Designing an antibody against an actinomycete NIPSNAP family protein

The target, a NIPSNAP family protein from Actinomycetes: MSAPDTHPPQLELRRYHAVSGRYEALLDRFEQHTLGLFTRHHMTSLGYWTPENEPDVLVYLLRHDGDPTENWAAFQDDPEWQRVKELTTADGPLTVSIESTFLRETRLNESLPA

The starting antibody Fv, numbered sequentially along each chain: VH: QVQLVQSGAEVKKPGSSVKVSCKASGGSLNDGPTSWVRQAPGQGLEWMGWIIPELDKTNYAQKFQGRVIITADESSNTAYMELNSLKSEDTAVYYCAKRIWYAVTTGGKPTAQLLDIWGQGTMVTVSS VL: DIVLTQTPLSLPVSLGDQASISCRSSQSVVDEDGNDLLHWYLQKPGQSPKLLIYKASRRASGVPDRFSGSGSGTDFTLKISRVEAEDLGVYFCSQETYGFRTTFGAGTKLELK

Structure prediction before any mutation:
């Protein structure tokens, strides 16, 4: 391989603050719908967590294949996603806020034990 | 092509009830909410509520809570709005409406389009 | 409930004029994806309302490009670049928050001078 295969950093850390009492409904939406839609729109889930001291918060890490702005636009314009939002928010919103931070890898990842 | 066809005009006395039907054709009631909106003569639009038959859920505007019942019969693909204890101020045209999202492929890329459908309206006149 | 205030309530025009209608909401109509859930309808005499613009700026199918929507958050505008006779009627803005609890503006009558 004569040329390096370099890409811009495309990792996205996301935090969803669920509406009080709606955390499990938020997880259900992810499990039943959102995870599959991410895959369809070139977003690979790397993990899902809740901080120990924030029981209504969902934290997850995505890897984007391609431009994240285009991936999110395509996801949000998916008719299945429009229907999912309608059905899952019939009783009100699931989230209070959503935060996003784009991340670059560091050289430390190469030093991690196998 | 989805269409909504409503039942005919009705003349009612105060204190009675009316039940307006809304039959879907070319599509399913299970494709999201079916909403009911009314319009008194010379006035604006007033949302009354909706039904999502797939979820067996209804939601009513506070003004109509306790007087309105919205139902659906999936076998006939028909939604119903019943308004009880009618008063003269309930004289209005009653509409059912749906919005349906569907994919349209443009240049090999599917995009969402919104199909907005209203019934023709049902005049309900309440007079003594 | 969210109150929508339309101005003006009556808009006399000559054919070929540009028309502009304002809708202000009492609170934000933004959903979790950042979309403004504000829509515009035209109702012609004796007809059901017809959707013109959804999510503030997207034209519904078959709507001519002389119609455009703009704005965000609480302040929204519908513009008609060149009014034609078929554009006369009453224009309503509407909003849908989560839970689809719809409210409508009072309407703007577009009519010939």
């Amino acid at each position: 391989m004569s040329a390096p295969d370099t890409h811009p950093p495309q990792l996205e850390l996301r935090r969803y603050h669920a509406v009080s009492g709606r955390y499990e409904a938020l997880l259900d939406r992810f499990e039943q719908h959102t995870l599959g839609l991410f895959t369809r729109h070139h977003m690979t889930s790397l993990g899902y967590w809740t901080p120990e001291n924030e029981p209504d918060v969902l934290v997850y890490l995505l890897r984007h294949d391609g431009d994240p702005t285009e991936n999110w636009a395509a996801f949000q314009d998916d008719p299945e996603w429009q229907r999912v939002k309608e059905l899952t928010t019939a009783d009100g919103p699931l989230t209070v806020s959503i935060e996003s931070t784009f991340l670059r890898e560091t050289r430390l990842n190469e030093s991690l034990p196998a | 092509q989805v269409q909504l066809v409503q039942s005919g005009a009705e003349v009612k006395k105060p204190g009675s009830s009316v039940k307006v039907s809304c039959k879907a054709s070319g599509g399913s009631l299970n494709d999201g909410p079916t909403s009911w909106v009314r319009q008194a003569p010379g006035q604006g639009l007033e949302w009354m509520g909706w039904i999502i038959p797939e979820l067996d859920k209804t939601n009513y505007a506070q003004k109509f809570q306790g007087r309105v019942i919205i139902t659906a019969d999936e076998s006939s693909n028909t939604a119903y709005m019943e308004l009880n204890s009618l008063k003269s101020e309930d004289t209005a045209v009653y509409y059912c409406a749906k919005r349906i999202w569907y994919a349209v492929t443009t240049g090999g890329k599917p995009t969402a389009q919104l199909l907005d459908i209203w019934g023709q309206g049902t005049m309900v006149t309440v007079s003594s | 409930d969210i109150v929508l205030t339309q101005t003006p309530l009556s808009l006399p025009v000559s054919l070929g004029d540009q028309a502009s209608i304002s809708c202000r909401s009492s609170q934000s109509v933004v959903d979790e994806d950042g979309n403004d859930l504000l829509h515009w309808y035209l109702q012609k005499p004796g007809q059901s309302p017809k959707l013109l613009i959804y999510k503030a700026s997207r034209r519904a199918s078959g709507v001519p490009d002389r119609f455009s929507g703009s704005g965000s958050g609480t302040d929204f505008t519908l513009k008609i670049s060149r009014v034609e006779a078929e554009d006369l009627g009453v224009y309503f803005c509407s909003q849908e928050t989560y839970g689809f609890r719809t409210t409508f503006g009072a309407g703007t009558k577009l009519e010939l001078k």

Every structure and effect on binding below was a computational prediction, not a measurement.

Mutant 1 combined heavy-chain P33E with light-chain E32S, D33Q and Y98I. On the target, Pro33 had grazed Glu86, Glu32 had paired with Arg29, Asp33 had bonded to Trp81 and Lys85, and Tyr98 had rested on Gly92 and Pro93. These substitutions may render the binder far less potent than the starting design, which remained the reference. No reliable pose emerged. Removing two acids from a basic patch, while adding one beside Glu86, plausibly spoiled the charge match.

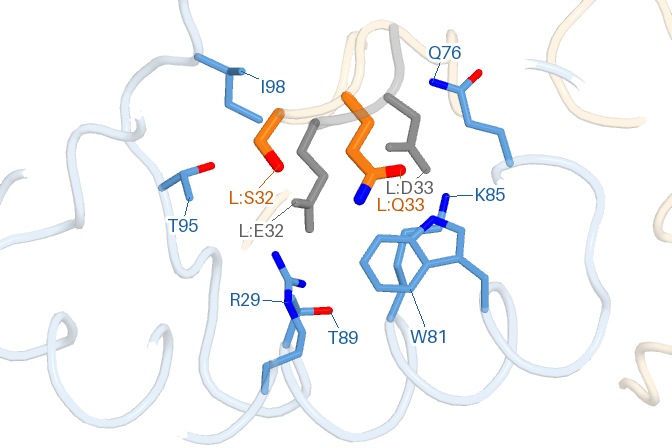
Light-chain D33Q and E32S overlaid on the earlier pose near target Arg29, Trp81 and Lys85, with old side chains gray, new ones orange and target residues blue. The close-ups each come from a single predicted structure, whose polar contacts are dashed; the text follows the consensus of the predictions, so the two can differ.

Mutant 2 carried heavy-chain P33R, I100T and Y102E. Pro33 and Tyr102 had only brushed target Glu86 and Pro79, respectively, and Ile100 had no steady contact. For this variant, predicted affinity rose, and it became the reference. Arg33 formed a salt bridge and a backbone hydrogen bond with Glu86. The other new residues made no steady contact, so this charge pair was the likeliest contributor.

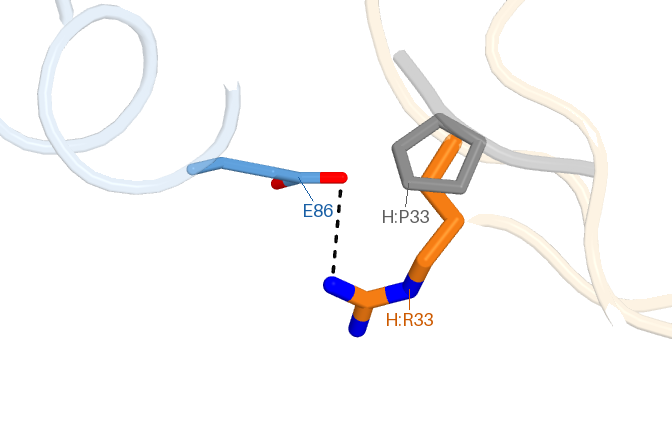
Heavy-chain P33R beside target Glu86.

Mutant 3 introduced heavy-chain T100I and light-chain N35D and F100Y. Thr100 had no lasting contact, Asn35 had skimmed target Gln76 and Lys85, and Phe100 had lain against target Glu86 and Ala90. The computed consequence was preserved binding, and the reference stood. Asp35 paired with Lys85, and Tyr100 added a hydrogen bond to target Thr89. The contacts did not explain why no gain followed.

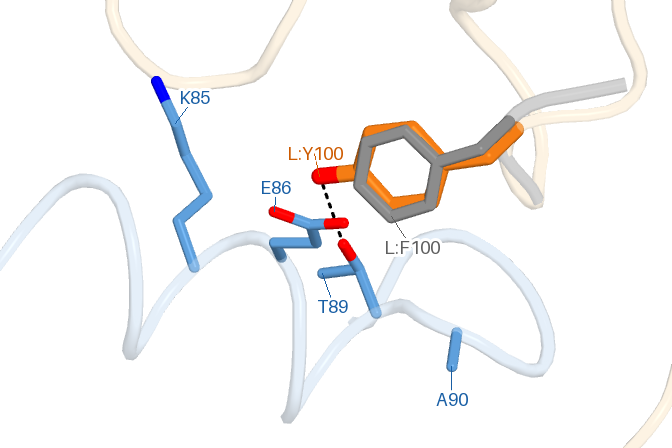
Light-chain F100Y near target Glu86, Thr89 and Ala90.

Mutant 4 made heavy-chain I52L and L55F and light-chain D33L. On the target, Ile52 had grazed Leu87 and Ala90, Leu55 had leaned on Leu87, and Asp33 had engaged Gln76, Trp81 and Lys85. The changes may leave the binder much less potent than the reference, which was kept. The pose was uncertain. Leucine could supply neither the hydrogen bond nor the salt bridge of Asp33, a likely cost.

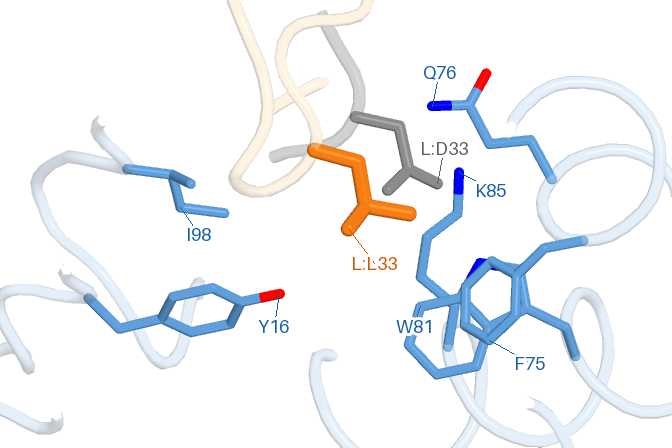
Light-chain D33L among target Gln76, Trp81 and Lys85.

Mutant 5 joined heavy-chain W50M to light-chain D31G, D33H and R58G. Trp50 had covered target Ala90, both aspartates had paired with target Lys85, and Arg58 with target Asp77. Modelled affinity fell sharply, and the reference was unchanged. No dependable pose was found, perhaps because the partners for three salt bridges disappeared together.

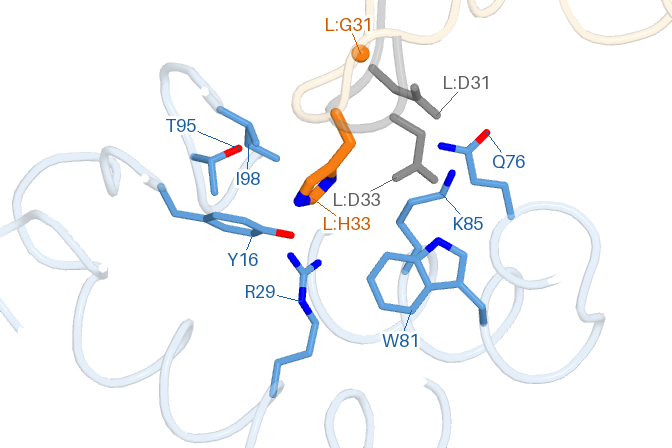
Light-chain D33H and D31G overlaid on the earlier pose near target Trp81 and Lys85.

Mutant 6 carried heavy-chain G32L and light-chain E32Q and F100R. On the target, Gly32 had just reached Glu86, Glu32 had paired with Arg29 and touched Lys85, and Phe100 had contacted Glu86 and Ala90. The predicted consequence was greatly weakened binding, so the reference stayed. Leu32 met target Arg83 and Glu86, Arg100 kept only Ala90, and Gln32 shifted to target Thr95. Glutamine resembles glutamate but lacks its charge, so the lost Arg29 bridge probably mattered.

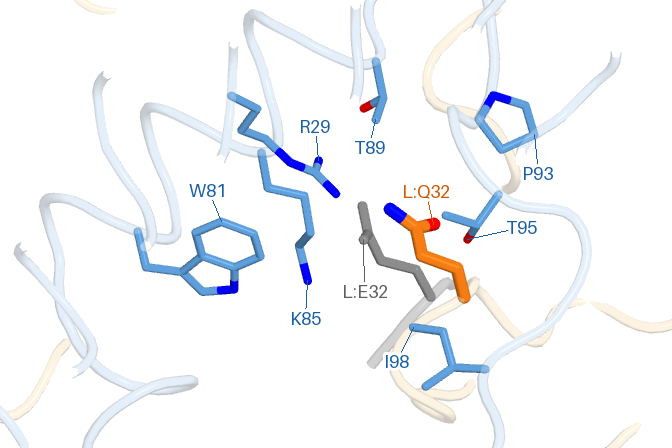
Light-chain E32Q near target Arg29, Lys85 and Thr95.

Mutant 7 combined heavy-chain L55I and K109R with light-chain L38F and F100Y. Leu55 had touched target Leu87, and Phe100 target Glu86 and Ala90, while Lys109 and Leu38 had no steady contacts. These substitutions may render the binder more potent, and the mutant became the reference. Ile55 kept Leu87, Arg109 paired with target Glu70, and Tyr100 bonded to target Thr89. Either new bond could have helped, although F100Y had brought no net gain within mutant 3.

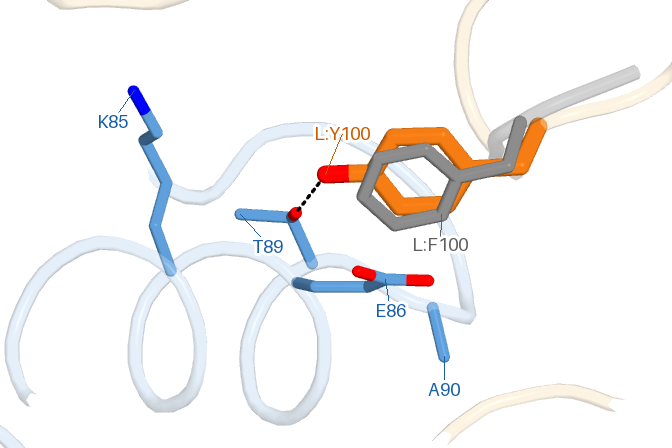
Light-chain F100Y beside target Glu86, Thr89 and Ala90.

Mutant 8 introduced heavy-chain A112L and light-chain Y98S and G99N. On the target, Ala112 had touched Pro79 and shared a backbone hydrogen bond with Asp77, Tyr98 had rested on Pro93, and Gly99 had skimmed Thr89, Ala90 and Gly92. Predicted affinity stayed about level, and the reference was retained. Leu112 and Ser98 kept the proline contacts, and Asn99 reached target Asp91. The backbone bond was lost, as was the bond from heavy-chain Trp101 to target Glu86, so gains and losses may have cancelled.

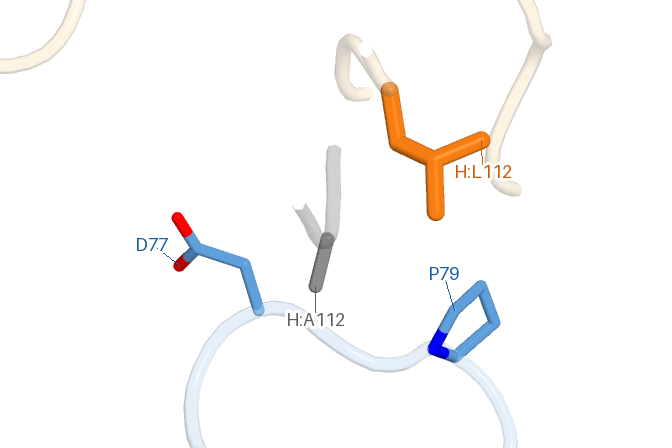
Heavy-chain A112L near target Asp77 and Pro79, with the old binder overlaid on the new pose.

Mutant 9 made heavy-chain I55F and W101Q and light-chain D33Y. On the target, Ile55 had contacted Leu87, Trp101 had lain on Gln82 and bonded to Glu86, and Asp33 had engaged Gln76, Trp81 and Lys85. The modelled consequence was much weaker binding, and the reference held. No trustworthy pose resulted. A bulky neutral ring probably suited the Asp33 site poorly, although phenylalanine at heavy-chain 55, shared with mutant 4, was also suspect.

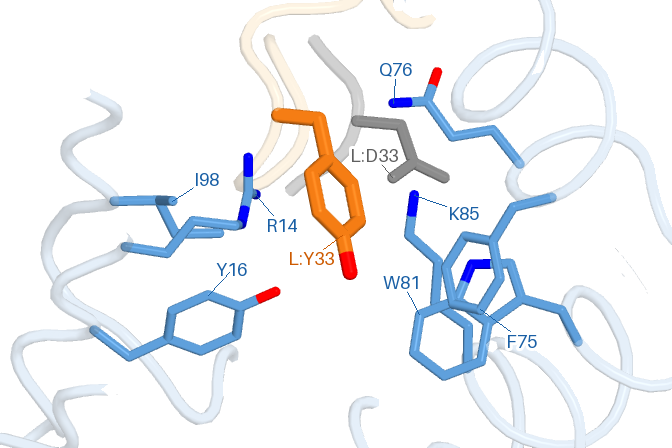
Light-chain D33Y among target Gln76, Trp81 and Lys85.

Mutant 10 carried heavy-chain I52M, E54A and W101N. On the target, Ile52 had brushed Leu87 and Ala90, Glu54 had paired with Arg83, and Trp101 had engaged Gln82 and Glu86. The set may make the binder less potent than the reference, which remained. Met52 packed against Glu86 and Ala90, but Ala54 lost Arg83 and Asn101 kept only Gln82. The added packing apparently could not offset two lost polar bonds.

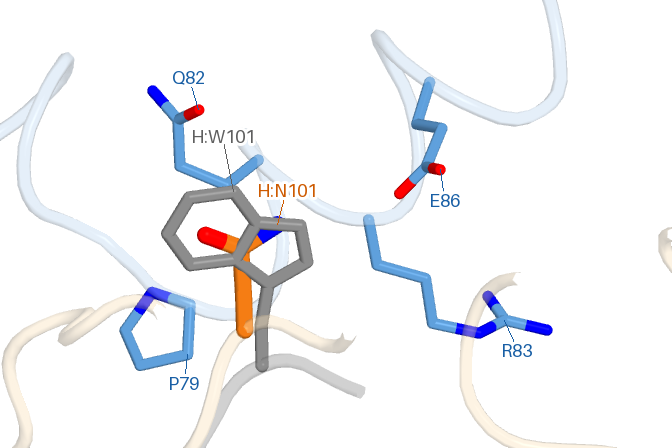
Heavy-chain W101N near target Gln82 and Glu86.

Mutant 11 joined heavy-chain T111R to light-chain N35D and T97G. Only Thr111 had made a steady contact, with target Asp77. Computed affinity rose, and this mutant became the reference. Arg111 lay against Asp77, now joined by heavy-chain Ala112, while Asp35 and Gly97 made no steady contact. A positive charge near that acid may have helped, but no salt bridge appeared, and the contacts explained the gain only in part.

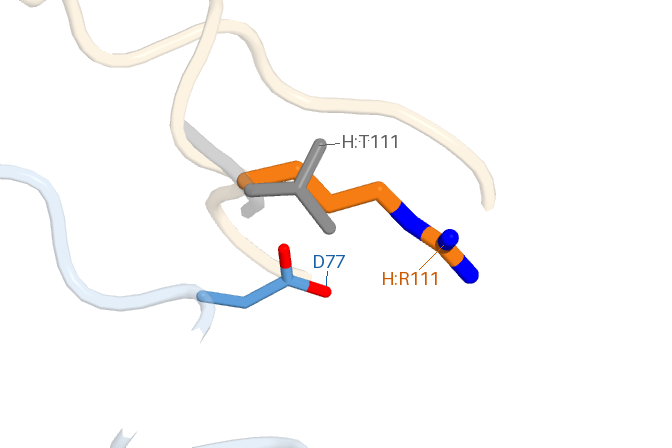
Heavy-chain T111R beside target Asp77.

Mutant 12 combined heavy-chain A103V and R111S with light-chain Y98F and G99K. On the target, Ala103 had grazed Pro79, Arg111 had contacted Asp77, Tyr98 had touched Pro93, and Gly99 had skimmed Thr89, Ala90 and Gly92. The expected consequence was weakened binding, and the reference was kept. Val103 packed against Pro79, Phe98 added Gly92, and Lys99 paired with target Asp91. However, Ser111 scarcely reached Asp77 and heavy-chain Lys57 lost its packing against Asp91, which perhaps outweighed those additions.

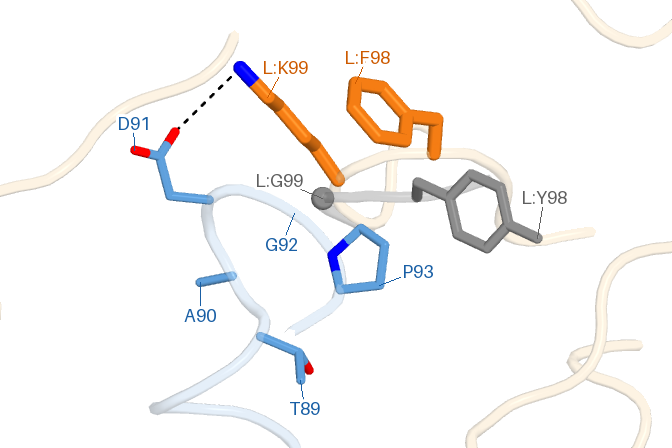
Light-chain G99K and Y98F near target Asp91, Gly92 and Pro93.

Mutant 13 introduced heavy-chain K57Y and light-chain E32R and Y100N. On the target, Lys57 had paired with Asp91, Glu32 with Arg29, and Tyr100 had bonded to Thr89 while touching Glu86 and Ala90. These changes may render the binder far less potent, so the reference stood. The pose could not be placed reliably. Two charge pairs were removed, and the new arginine would probably be repelled by Arg29.

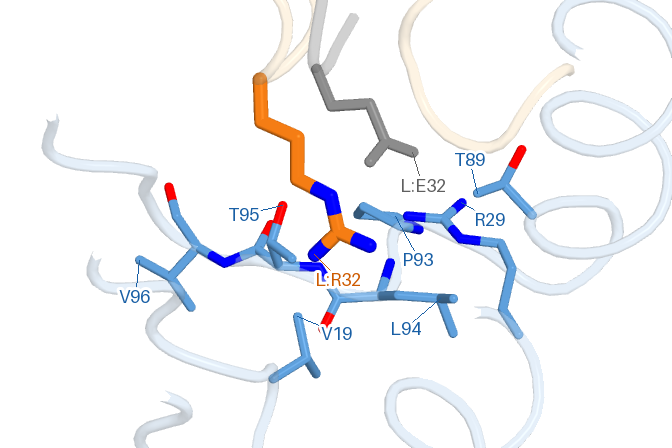
Light-chain E32R overlaid on the earlier pose near target Arg29 and Thr95.

Mutant 14 made heavy-chain R33Y, W101L and R111Y and light-chain K55L. On the target, Arg33 and Trp101 had both bonded to Glu86, Arg111 had touched Asp77, and Lys55 had bonded to Gln82 close to the like-charged Lys85. Predicted affinity dropped steeply, leaving the reference in place. No credible pose formed. Losing both bonds to Glu86 may have cost more than any relief of lysine repulsion returned.

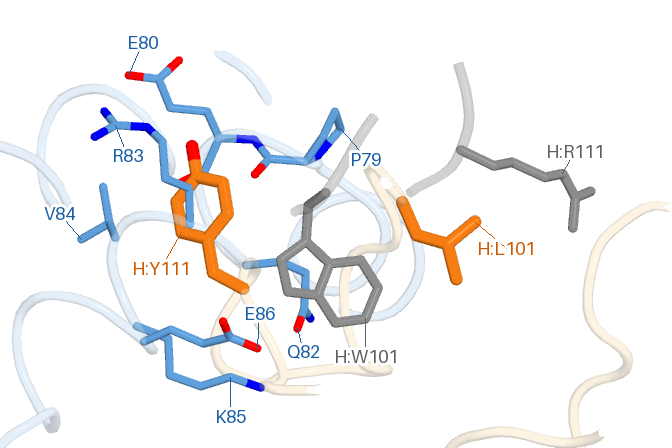
Heavy-chain W101L and R111Y overlaid on the earlier pose, with target Pro79, Gln82 and Glu86.

Mutant 15 carried light-chain D31W, E32I and Y100Q. On the target, Asp31 had paired with Lys85, Glu32 with Arg29, and Tyr100 had engaged Glu86, Thr89 and Ala90. The computed consequence was severely weakened binding, and the reference stayed. Gln100 still bonded to Thr89, while Trp31 reached target Thr89 and Pro93, and Ile32 target Val96, Ser97 and Ile98. Both salt bridges vanished and light-chain Asp33 lost target Trp81, suggesting that hydrophobic packing could not replace this loop's polar bonds.

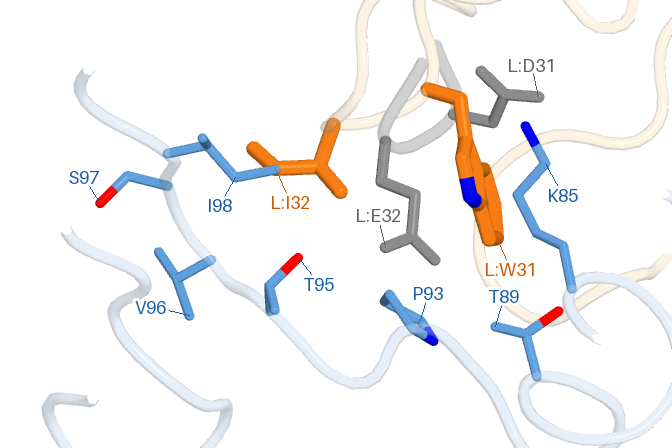
Light-chain E32I and D31W near target Lys85, Pro93 and Ile98.

Mutant 16 combined heavy-chain E54D and R111Y with light-chain E32D. On the target, Glu54 had paired with Arg83, Arg111 had touched Asp77, and Glu32 had paired with Arg29 while lying against Trp81 and Lys85. The substitutions may leave the binder much less potent than the reference, which was retained. Both salt bridges survived and Tyr111 still met Asp77, but Asp32 traded its packing for a bond to target Thr95. Heavy-chain Trp101 and Ala112 also lost packing. Shorter acids and the missing arginine charge may have contributed, though the contacts hardly explained so large a fall.

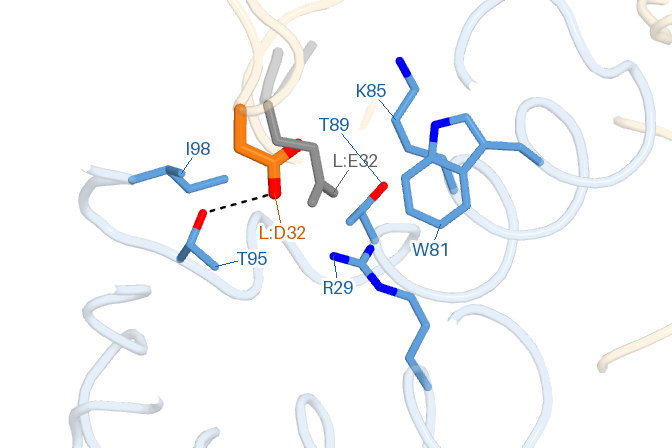
Light-chain E32D near target Arg29, Trp81, Lys85 and Thr95.

The best design was mutant 11, predicted to bind far better than the start. It carried heavy-chain P33R, L55I, I100T, Y102E, K109R and T111R, and light-chain N35D, L38F, T97G and F100Y.

Its sequence: VH: QVQLVQSGAEVKKPGSSVKVSCKASGGSLNDGRTSWVRQAPGQGLEWMGWIIPEIDKTNYAQKFQGRVIITADESSNTAYMELNSLKSEDTAVYYCAKRTWEAVTTGGRPRAQLLDIWGQGTMVTVSS VL: DIVLTQTPLSLPVSLGDQASISCRSSQSVVDEDGDDLFHWYLQKPGQSPKLLIYKASRRASGVPDRFSGSGSGTDFTLKISRVEAEDLGVYFCSQEGYGYRTTFGAGTKLELK

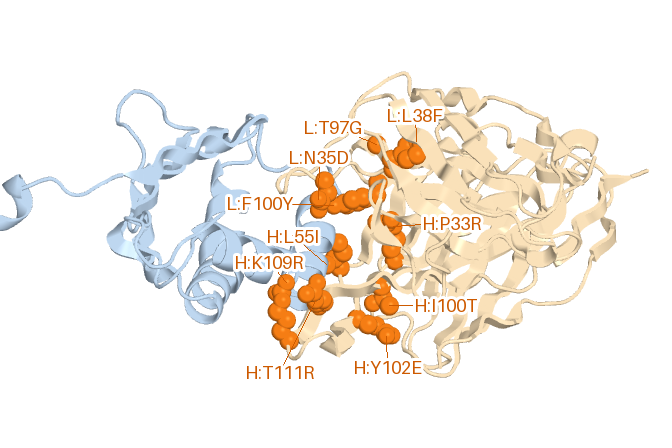
The final complex, with the target pale blue, the binder pale orange and side chains that differ from the start as orange spheres.

The predictions favored matching the target's charges, with the caveat that no substitution was tested alone. Light-chain Asp31, Glu32 and Asp33 faced target Arg29, Trp81 and Lys85, and every mutant that altered this acidic trio fared far worse, even one that kept the charge. On the heavy chain, the favored pattern was Glu54 opposite target Arg83, Arg33 and Trp101 at Glu86, Lys57 at Asp91, and Arg111 beside Asp77.

Around these, the predictions favored heavy-chain Trp50 on target Ala90, an aliphatic residue at heavy-chain 55 on Leu87, and an aromatic at light-chain 100, with tyrosine able to bond to Thr89. Heavy-chain 112 and light-chain 98 appeared more tolerant. The changes to avoid were neutralizing or reversing the light-chain acids, stripping Glu86 of its partners, and trading established salt bridges for hydrophobic bulk.